A nanobody against a bacterial SCP-2 family protein

Our target is an SCP-2 sterol transfer family protein from an unclassified bacterium, possibly a single domain of it. Its sequence is: MAVTCAEIFARMPEQFDAEVAGDWDAKVAYKIEGEGGGNWAMTVSNGSCSVAQGEVDDATATIITDCETWVGIAEGSVEPTTAFMTGKIRIEGNMADVMKAQKVIKRADA

Our starting binder is a nanobody of 124 residues: QVQLVESGGGLVQAGGSLRLSCAASRRISEELFIAWFRQAPGKEREFVAKIFIALDATTYGDSVKGRFTISRDKGKNTVYLQMDSLKPEDTAVYYCAARNPQRTSDEPDEYDYWGQGTQVTVSS

Folding the sequences together gives this model.
């Protein structure tokens, strides 16, 4: 069974690293285009992380990609900077929050 | 609004090197791509290289990969294109351009700000 984008997002709070997050508070939206896609938002507050499905209007940053790219990043087969530079990831809003979001979520070993 | 000015073009023999500069009229936002394009006579503008300022991340067109290097001065408003192992096929007007990261590609019409261009001529 291939890992789905929904499964990746459902597991994100379990992979959250509170020490890396420190006192960082943010809401980051994810728009996953195409087959298997959808909208999710990660909220980091007071050293805690939650992820909800749906659109939000109060995110400081939005990450736009497709499910194949997102699964590849989660599995370690796609390098995030390379995906960004080749247009497989687009970013709206606060770039610093996007960079921090990438650091606070530990990717599992394959 | 940023204004871009290219310099460093000229005539060089094949196998030689040139360094182009792209000076910005004001501080370059860290959330911009700065790119070099070129246009040979009778051809469309061709993507050469880009740098995303915040990350110092770079990408190159296939025809120049391994020969050209894009870079910038930290704390300054200047981006460079080091061109080594030049070939007559590199002869073109070279343009500096800038775009926001929300654009979807490196097609010329996705770039919002352009310089006037600098001529590079590589003789055989």
């Amino acid at each position: 069974m291939a890992v789905t984008c929904a499964e990746i997002f459902a597991r994100m709070p379990e992979q959250f690293d509170a020490e890396v997050a420190g006192d960082w508070d943010a809401k980051v939206a994810y728009k996953i285009e195409g087959e298997g896609g959808g909208n999710w938002a990660m909220t980091v507050s007071n050293g805690s992380c939650s992820v909800a499905q749906g659109e939000v209007d109060d995110a400081t940053a939005t990450i736009i990609t497709d499910c194949e790219t997102w699964v590849g990043i989660a599995e370690g087969s796609v390098e995030p900077t390379t995906a960004f530079m080749t247009g497989k990831i687009r970013i709206e809003g606060n770039m610093a929050d996007v960079m921090k979001a990438q650091k606070v979520i530990k990717r599992a070993d394959a | 609004q940023v204004q871009l000015v290219e310099s460093g073009g000229g005539l060089v023999q094949a196998g030689g090197s040139l360094r182009l500069s792209c000076a910005a009229s004001r501080r370059i936002s860290e959330e911009l791509f700065i790119a070099w394009f070129r246009q040979a006579p009778g051809k469309e503008r061709e993507f050469v290289a880009k740098i995303f300022i915040a990350l110092d991340a770079t990408t190159y067109g296939d025809s120049v990969k391994g020969r050209f290097t894009i870079s910038r001065d930290k704390g300054k408003n200047t981006v460079y294109l080091q061109m080594d192992s030049l070939k007559p096929e590199d002869t073109a007007v070279y343009y500096c351009a800038a775009r926001n990261p929300q654009r979807t590609s490196d097609e010329p019409d996705e770039y919002d700000y352009w310089g006037q261009g600098t001529q590079v001529t590589v003789s055989s």

The site lies toward the target's C-terminus, spanning a helix that carries Phe84, Met85 and Thr86, a strand from Arg90 to Glu92, a short loop, and a helix bearing Met95 and Met99. Numbering runs sequentially along each chain, without an antibody scheme. Every structure and outcome here is computed, and none has been checked by experiment. Each substitution is made in the binder and compared with the running best.

We begin with Thr59Leu in CDR2, where threonine only grazes the target's Met85. Predicted affinity increases over the starting design, and this variant becomes the running best. Leucine packs against Met85, probably because its longer, nonpolar side chain can reach the methionine and bury some of it.

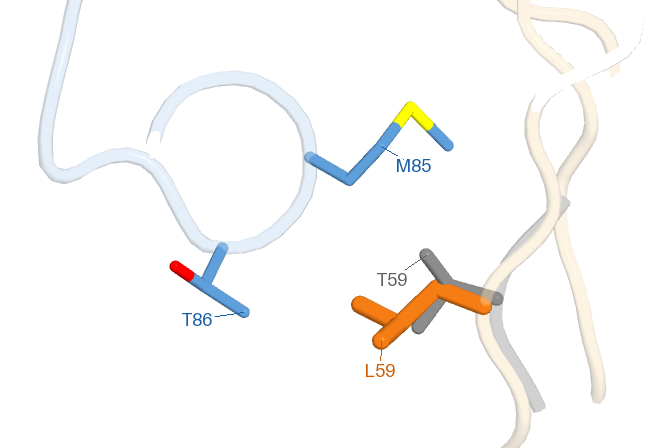
Thr59Leu beside Met85 and Thr86, with the old side chain gray, the new one orange and target residues blue. These views use one predicted model apiece and draw its polar contacts as dashes; only those that persist from model to model count as bonds in the text.

Next is Phe52Leu, also in CDR2, where the ring rests against the target's Phe84, Met85 and Met95. Predicted affinity stands far below that of the running best. No reliable binding pose emerges, so we have no contacts to read, but leucine may be too small to span those three residues.

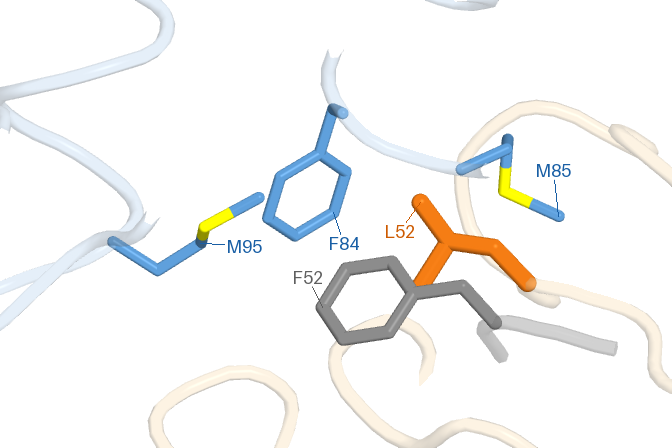
Phe52Leu with the target's Phe84, Met85 and Met95.

Lys50Phe replaces a CDR2 lysine that lies against the target's Met85 and hydrogen-bonds to its backbone. My read of the prediction is a large loss in affinity. Again the model cannot place the binder with confidence. Phenylalanine has no side-chain donor for that bond, and its rigid ring may fit poorly.

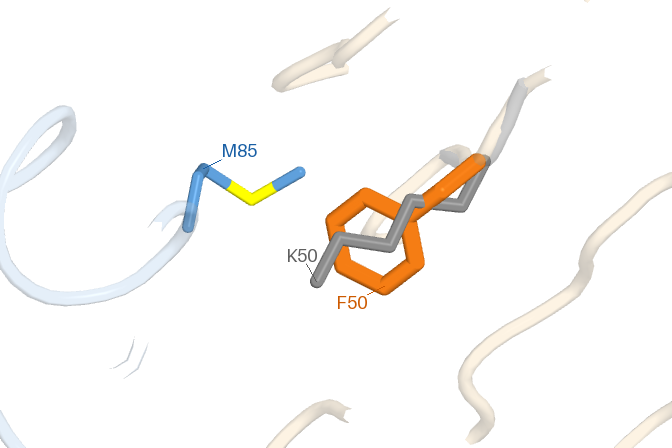
Lys50Phe laid onto the earlier design's pose, near the target's Met85.

With Phe52Ile we return to the ring that touches Phe84, Met85 and Met95 of the target. As modeled, it appears to impair binding severely. There is no dependable pose, but the similar result with leucine suggests that being hydrophobic is not enough here.

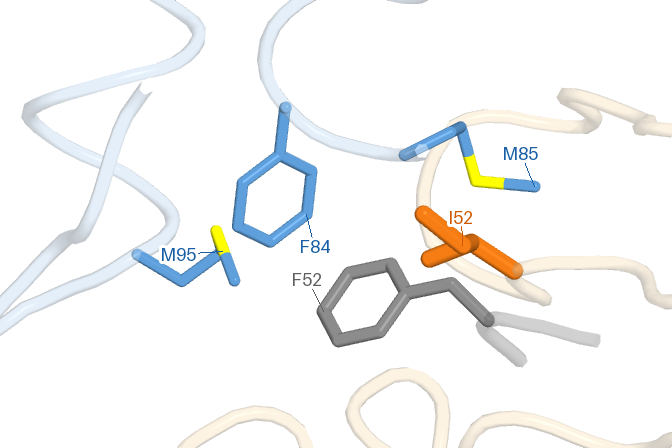
Phe52Ile among target residues Phe84, Met85 and Met95.

Leu59Asp changes the leucine we introduced against the target's Met85. It makes for a worse binder in the prediction. Aspartate merely brushes Met85 and Thr86, and a short, charged side chain is probably a poor cover for a methionine.

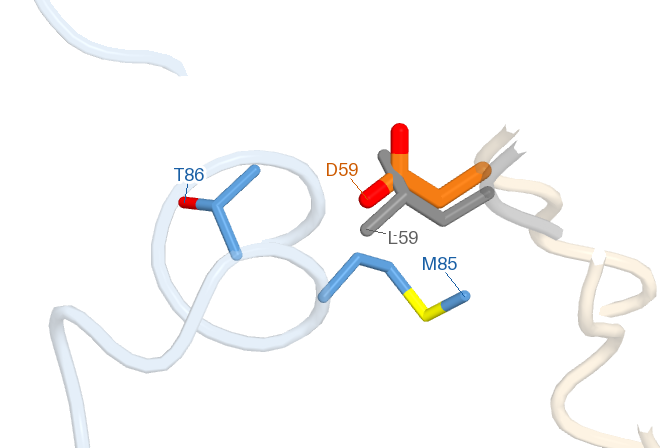
Leu59Asp next to the target's Met85 and Thr86.

Phe52Met puts a flexible chain in place of the ring contacting the target's Phe84, Met85 and Met95. The computed verdict is a loss, though milder than with leucine or isoleucine. Methionine keeps Phe84 and Met95 but gives up Met85. Its length may let it stand in for part of the ring, without supplying the whole broad face.

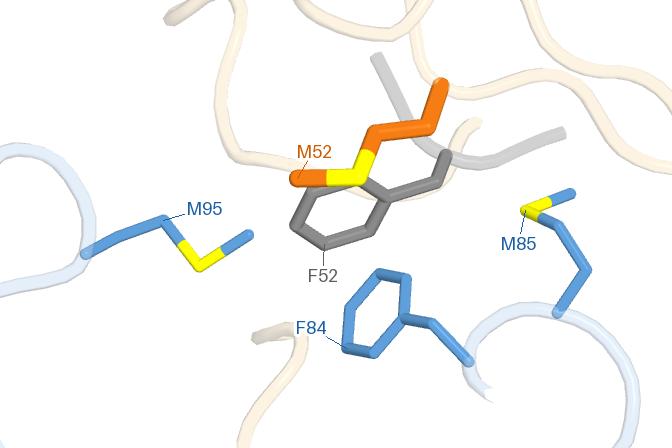
Phe52Met shown with Phe84, Met85 and Met95 of the target.

Now to CDR3 and Pro101Met, where proline sits against the target's Phe84. Predicted affinity rises, and we carry this substitution forward alongside Leu59. Methionine packs against the target's Ile91 and Met95 instead, while Glu31 in the binder's CDR1 loses its contact with Met95. The longer side chain seems to reach hydrophobic surface that proline could not.

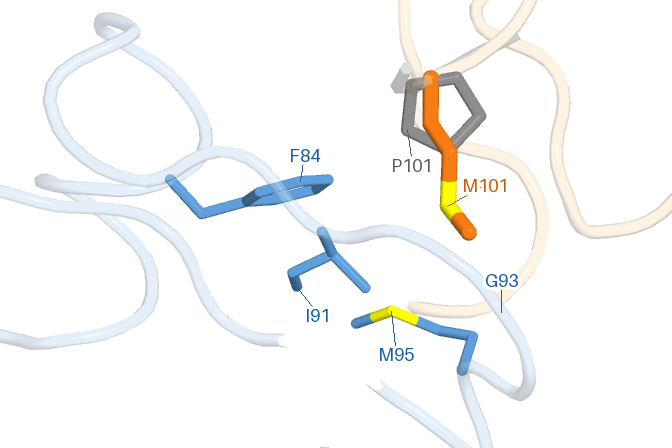
Pro101Met with target residues Phe84, Ile91, Gly93 and Met95.

Thr104Gly removes a CDR3 side chain that leans on the target's Arg90. Predicted affinity stands about level with the running best, so we keep threonine. Glycine hardly reaches Arg90, which suggests that this contact contributes little.

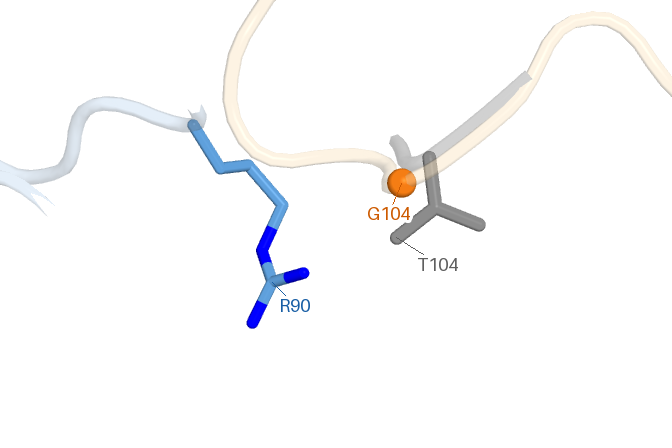
Thr104Gly beside the target's Arg90.

Back in CDR2, Leu55Asp alters a leucine that packs against the target's Met99. Here I read the prediction as a large drop in affinity. Aspartate makes only glancing contact with Met99. We probably pay twice, losing nonpolar packing and placing a charge that prefers water beside a hydrophobic patch.

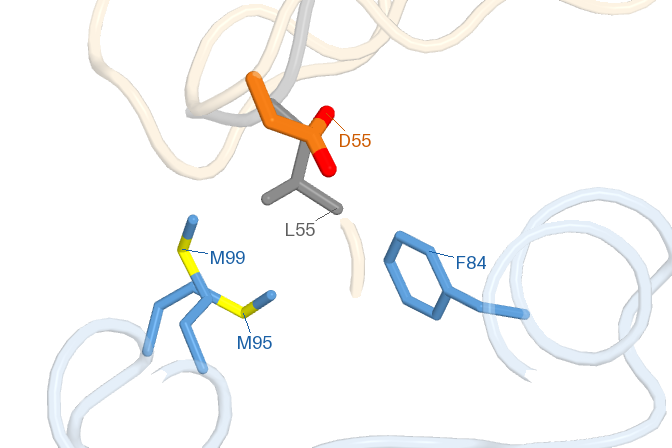
Leu55Asp near Phe84, Met95 and Met99 of the target.

Met101Tyr replaces the methionine lying against the target's Ile91 and Met95. In the model it appears to enhance binding, and it becomes the running best. Tyrosine keeps both contacts and adds hydrogen bonds to the backbone of the target's Gly93 and Met95. The binder's Gln102 also gains a bond to the Gly93 backbone. The likely advantage is that tyrosine offers a ring for packing together with a hydroxyl for the exposed backbone nearby.

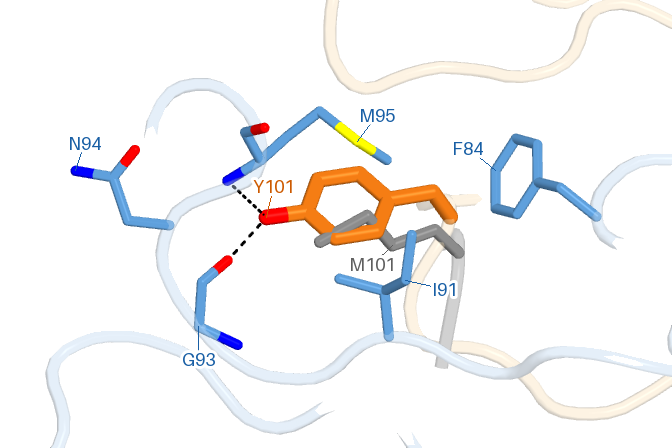
Met101Tyr with the target's Phe84, Ile91, Gly93, Asn94 and Met95.

Tyr101Asn exchanges that tyrosine, with its packing on Ile91 and Met95 and its two backbone bonds, for a small amide. This makes for a far worse predicted binder. Asparagine packs only against the target's Phe84. Elsewhere in the binder, Gln102 shifts its bond from Gly93 to the Ile91 backbone, Leu55 picks up Phe84, and Leu59 loses Met85 and, another contact it had by now, Thr86. Polarity without the reach and bulk seems insufficient, and the effects spread across the interface.

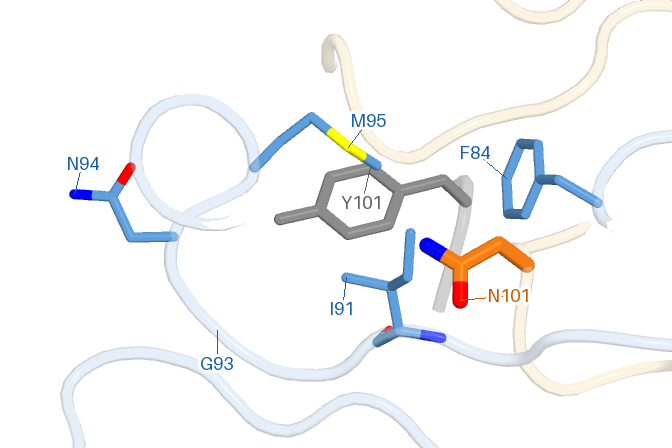
Tyr101Asn among target residues Phe84, Ile91, Gly93, Asn94 and Met95.

Phe52Asp puts a charge where the ring meets the target's Phe84, Met85 and Met95. The computed verdict is a heavy loss. Aspartate still touches Phe84 and Met85, but not Met95. The binder's Leu55 gains Phe84 and Met95, and Tyr101 gains Phe84, yet the bonds from Tyr101 to Met95 and from Gln102 to Gly93 disappear. The extra contacts apparently cannot make up for a missing ring and a carboxylate in nonpolar surroundings.

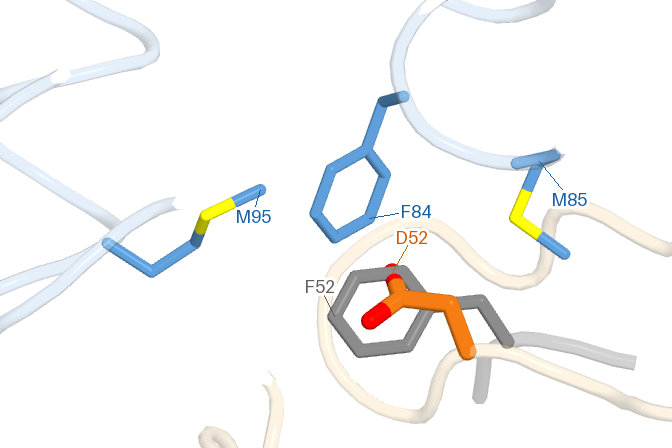
Phe52Asp against the target's Phe84, Met85 and Met95.

Lys50Tyr revisits the lysine that packs against the target's Met85 and bonds to its backbone. Predicted affinity falls sharply. As with phenylalanine, no trustworthy pose is found. A hydroxyl does not rescue the ring, so this position may need the slim shape or the charged tip of lysine.

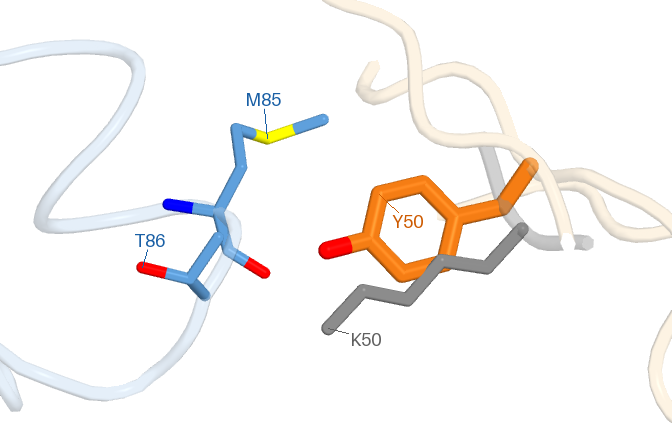
Lys50Tyr near target residues Met85 and Thr86.

Thr104Gly comes up again, now with Tyr101 present and threonine still resting on the target's Arg90. Predicted affinity is about even with the running best, and threonine stays. Glycine once more only skims Arg90, supporting the idea that this contact is dispensable.

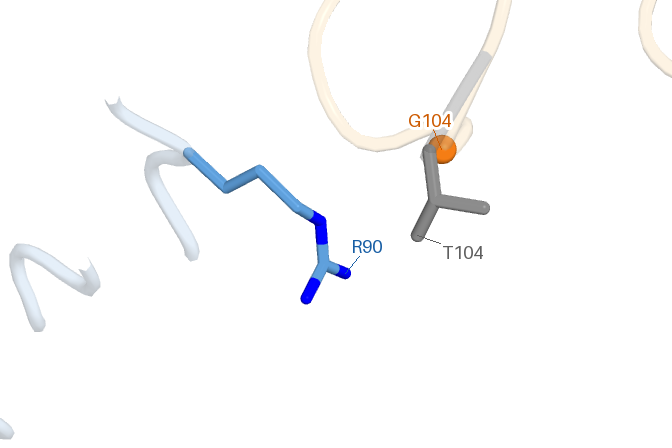
Thr104Gly and the target's Arg90.

Leu59Phe enlarges the residue packed against the target's Met85 and Thr86. My read of this prediction is a loss in affinity. Phenylalanine touches the same two residues, so the contacts do not explain it, though leucine's shape may simply fit better.

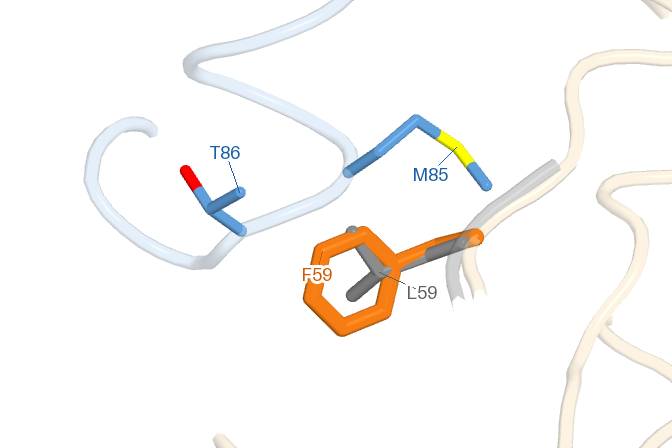
Leu59Phe alongside Met85 and Thr86 of the target.

Thr58Ala trims a CDR2 threonine that scarcely contacts the target's Met85. As modeled, it appears to leave binding about the same, and we do not keep it. Alanine is just as marginal a contact, so there was probably little to lose.

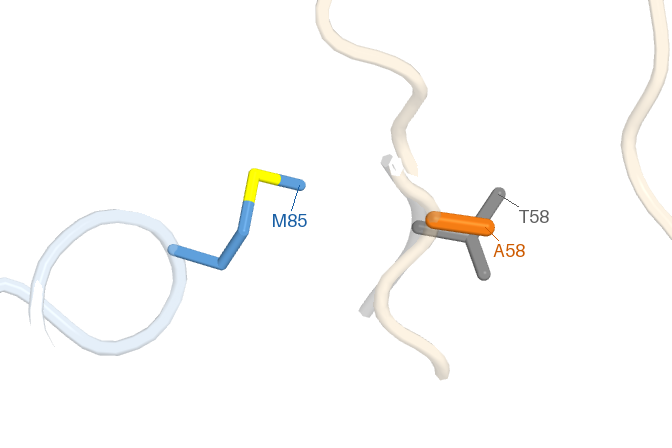
Thr58Ala near the target's Met85.

The best design overall is therefore Thr59Leu/Pro101Tyr, with the tyrosine reached by way of methionine. It has a confidently modeled interface and is predicted to bind far better than the start. Its sequence is: QVQLVESGGGLVQAGGSLRLSCAASRRISEELFIAWFRQAPGKEREFVAKIFIALDATLYGDSVKGRFTISRDKGKNTVYLQMDSLKPEDTAVYYCAARNYQRTSDEPDEYDYWGQGTQVTVSS

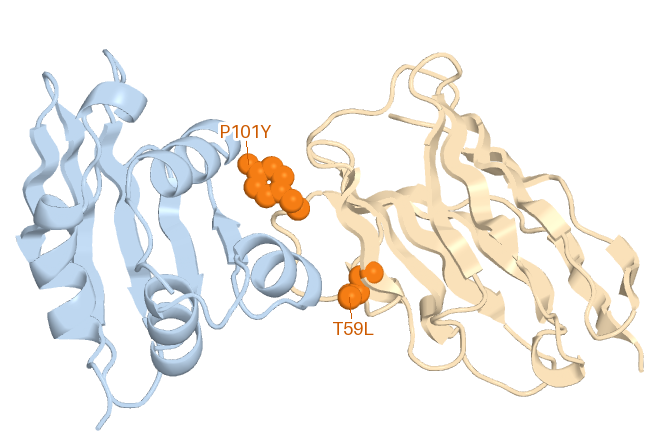
The final complex, with the target pale blue, the binder pale orange and the side chains that differ from the start as orange spheres.

So what does this target want? The predictions favor hydrophobic cover for its Phe84, Ile91 and methionines 85, 95 and 99, together with hydrogen bonds to its backbone. On the binder, that means phenylalanine at 52 to span three target side chains, lysine at 50 to bond to Met85, and leucines at 55 and 59. At 101 they favor tyrosine, which packs and hydrogen-bonds at once, with Gln102 bonding beside it. The binder's Phe33 and Ala57 also pack against the site but were never varied, while positions 58 and 104 tolerate the smaller residues tried.

The predictions argue against aspartate at 52, 55 or 59, aromatic rings at 50, phenylalanine at 59 and a short polar residue at 101. They also argue against trading the ring at 52 for an aliphatic chain, because even on this oily surface each side chain seems to need a particular shape.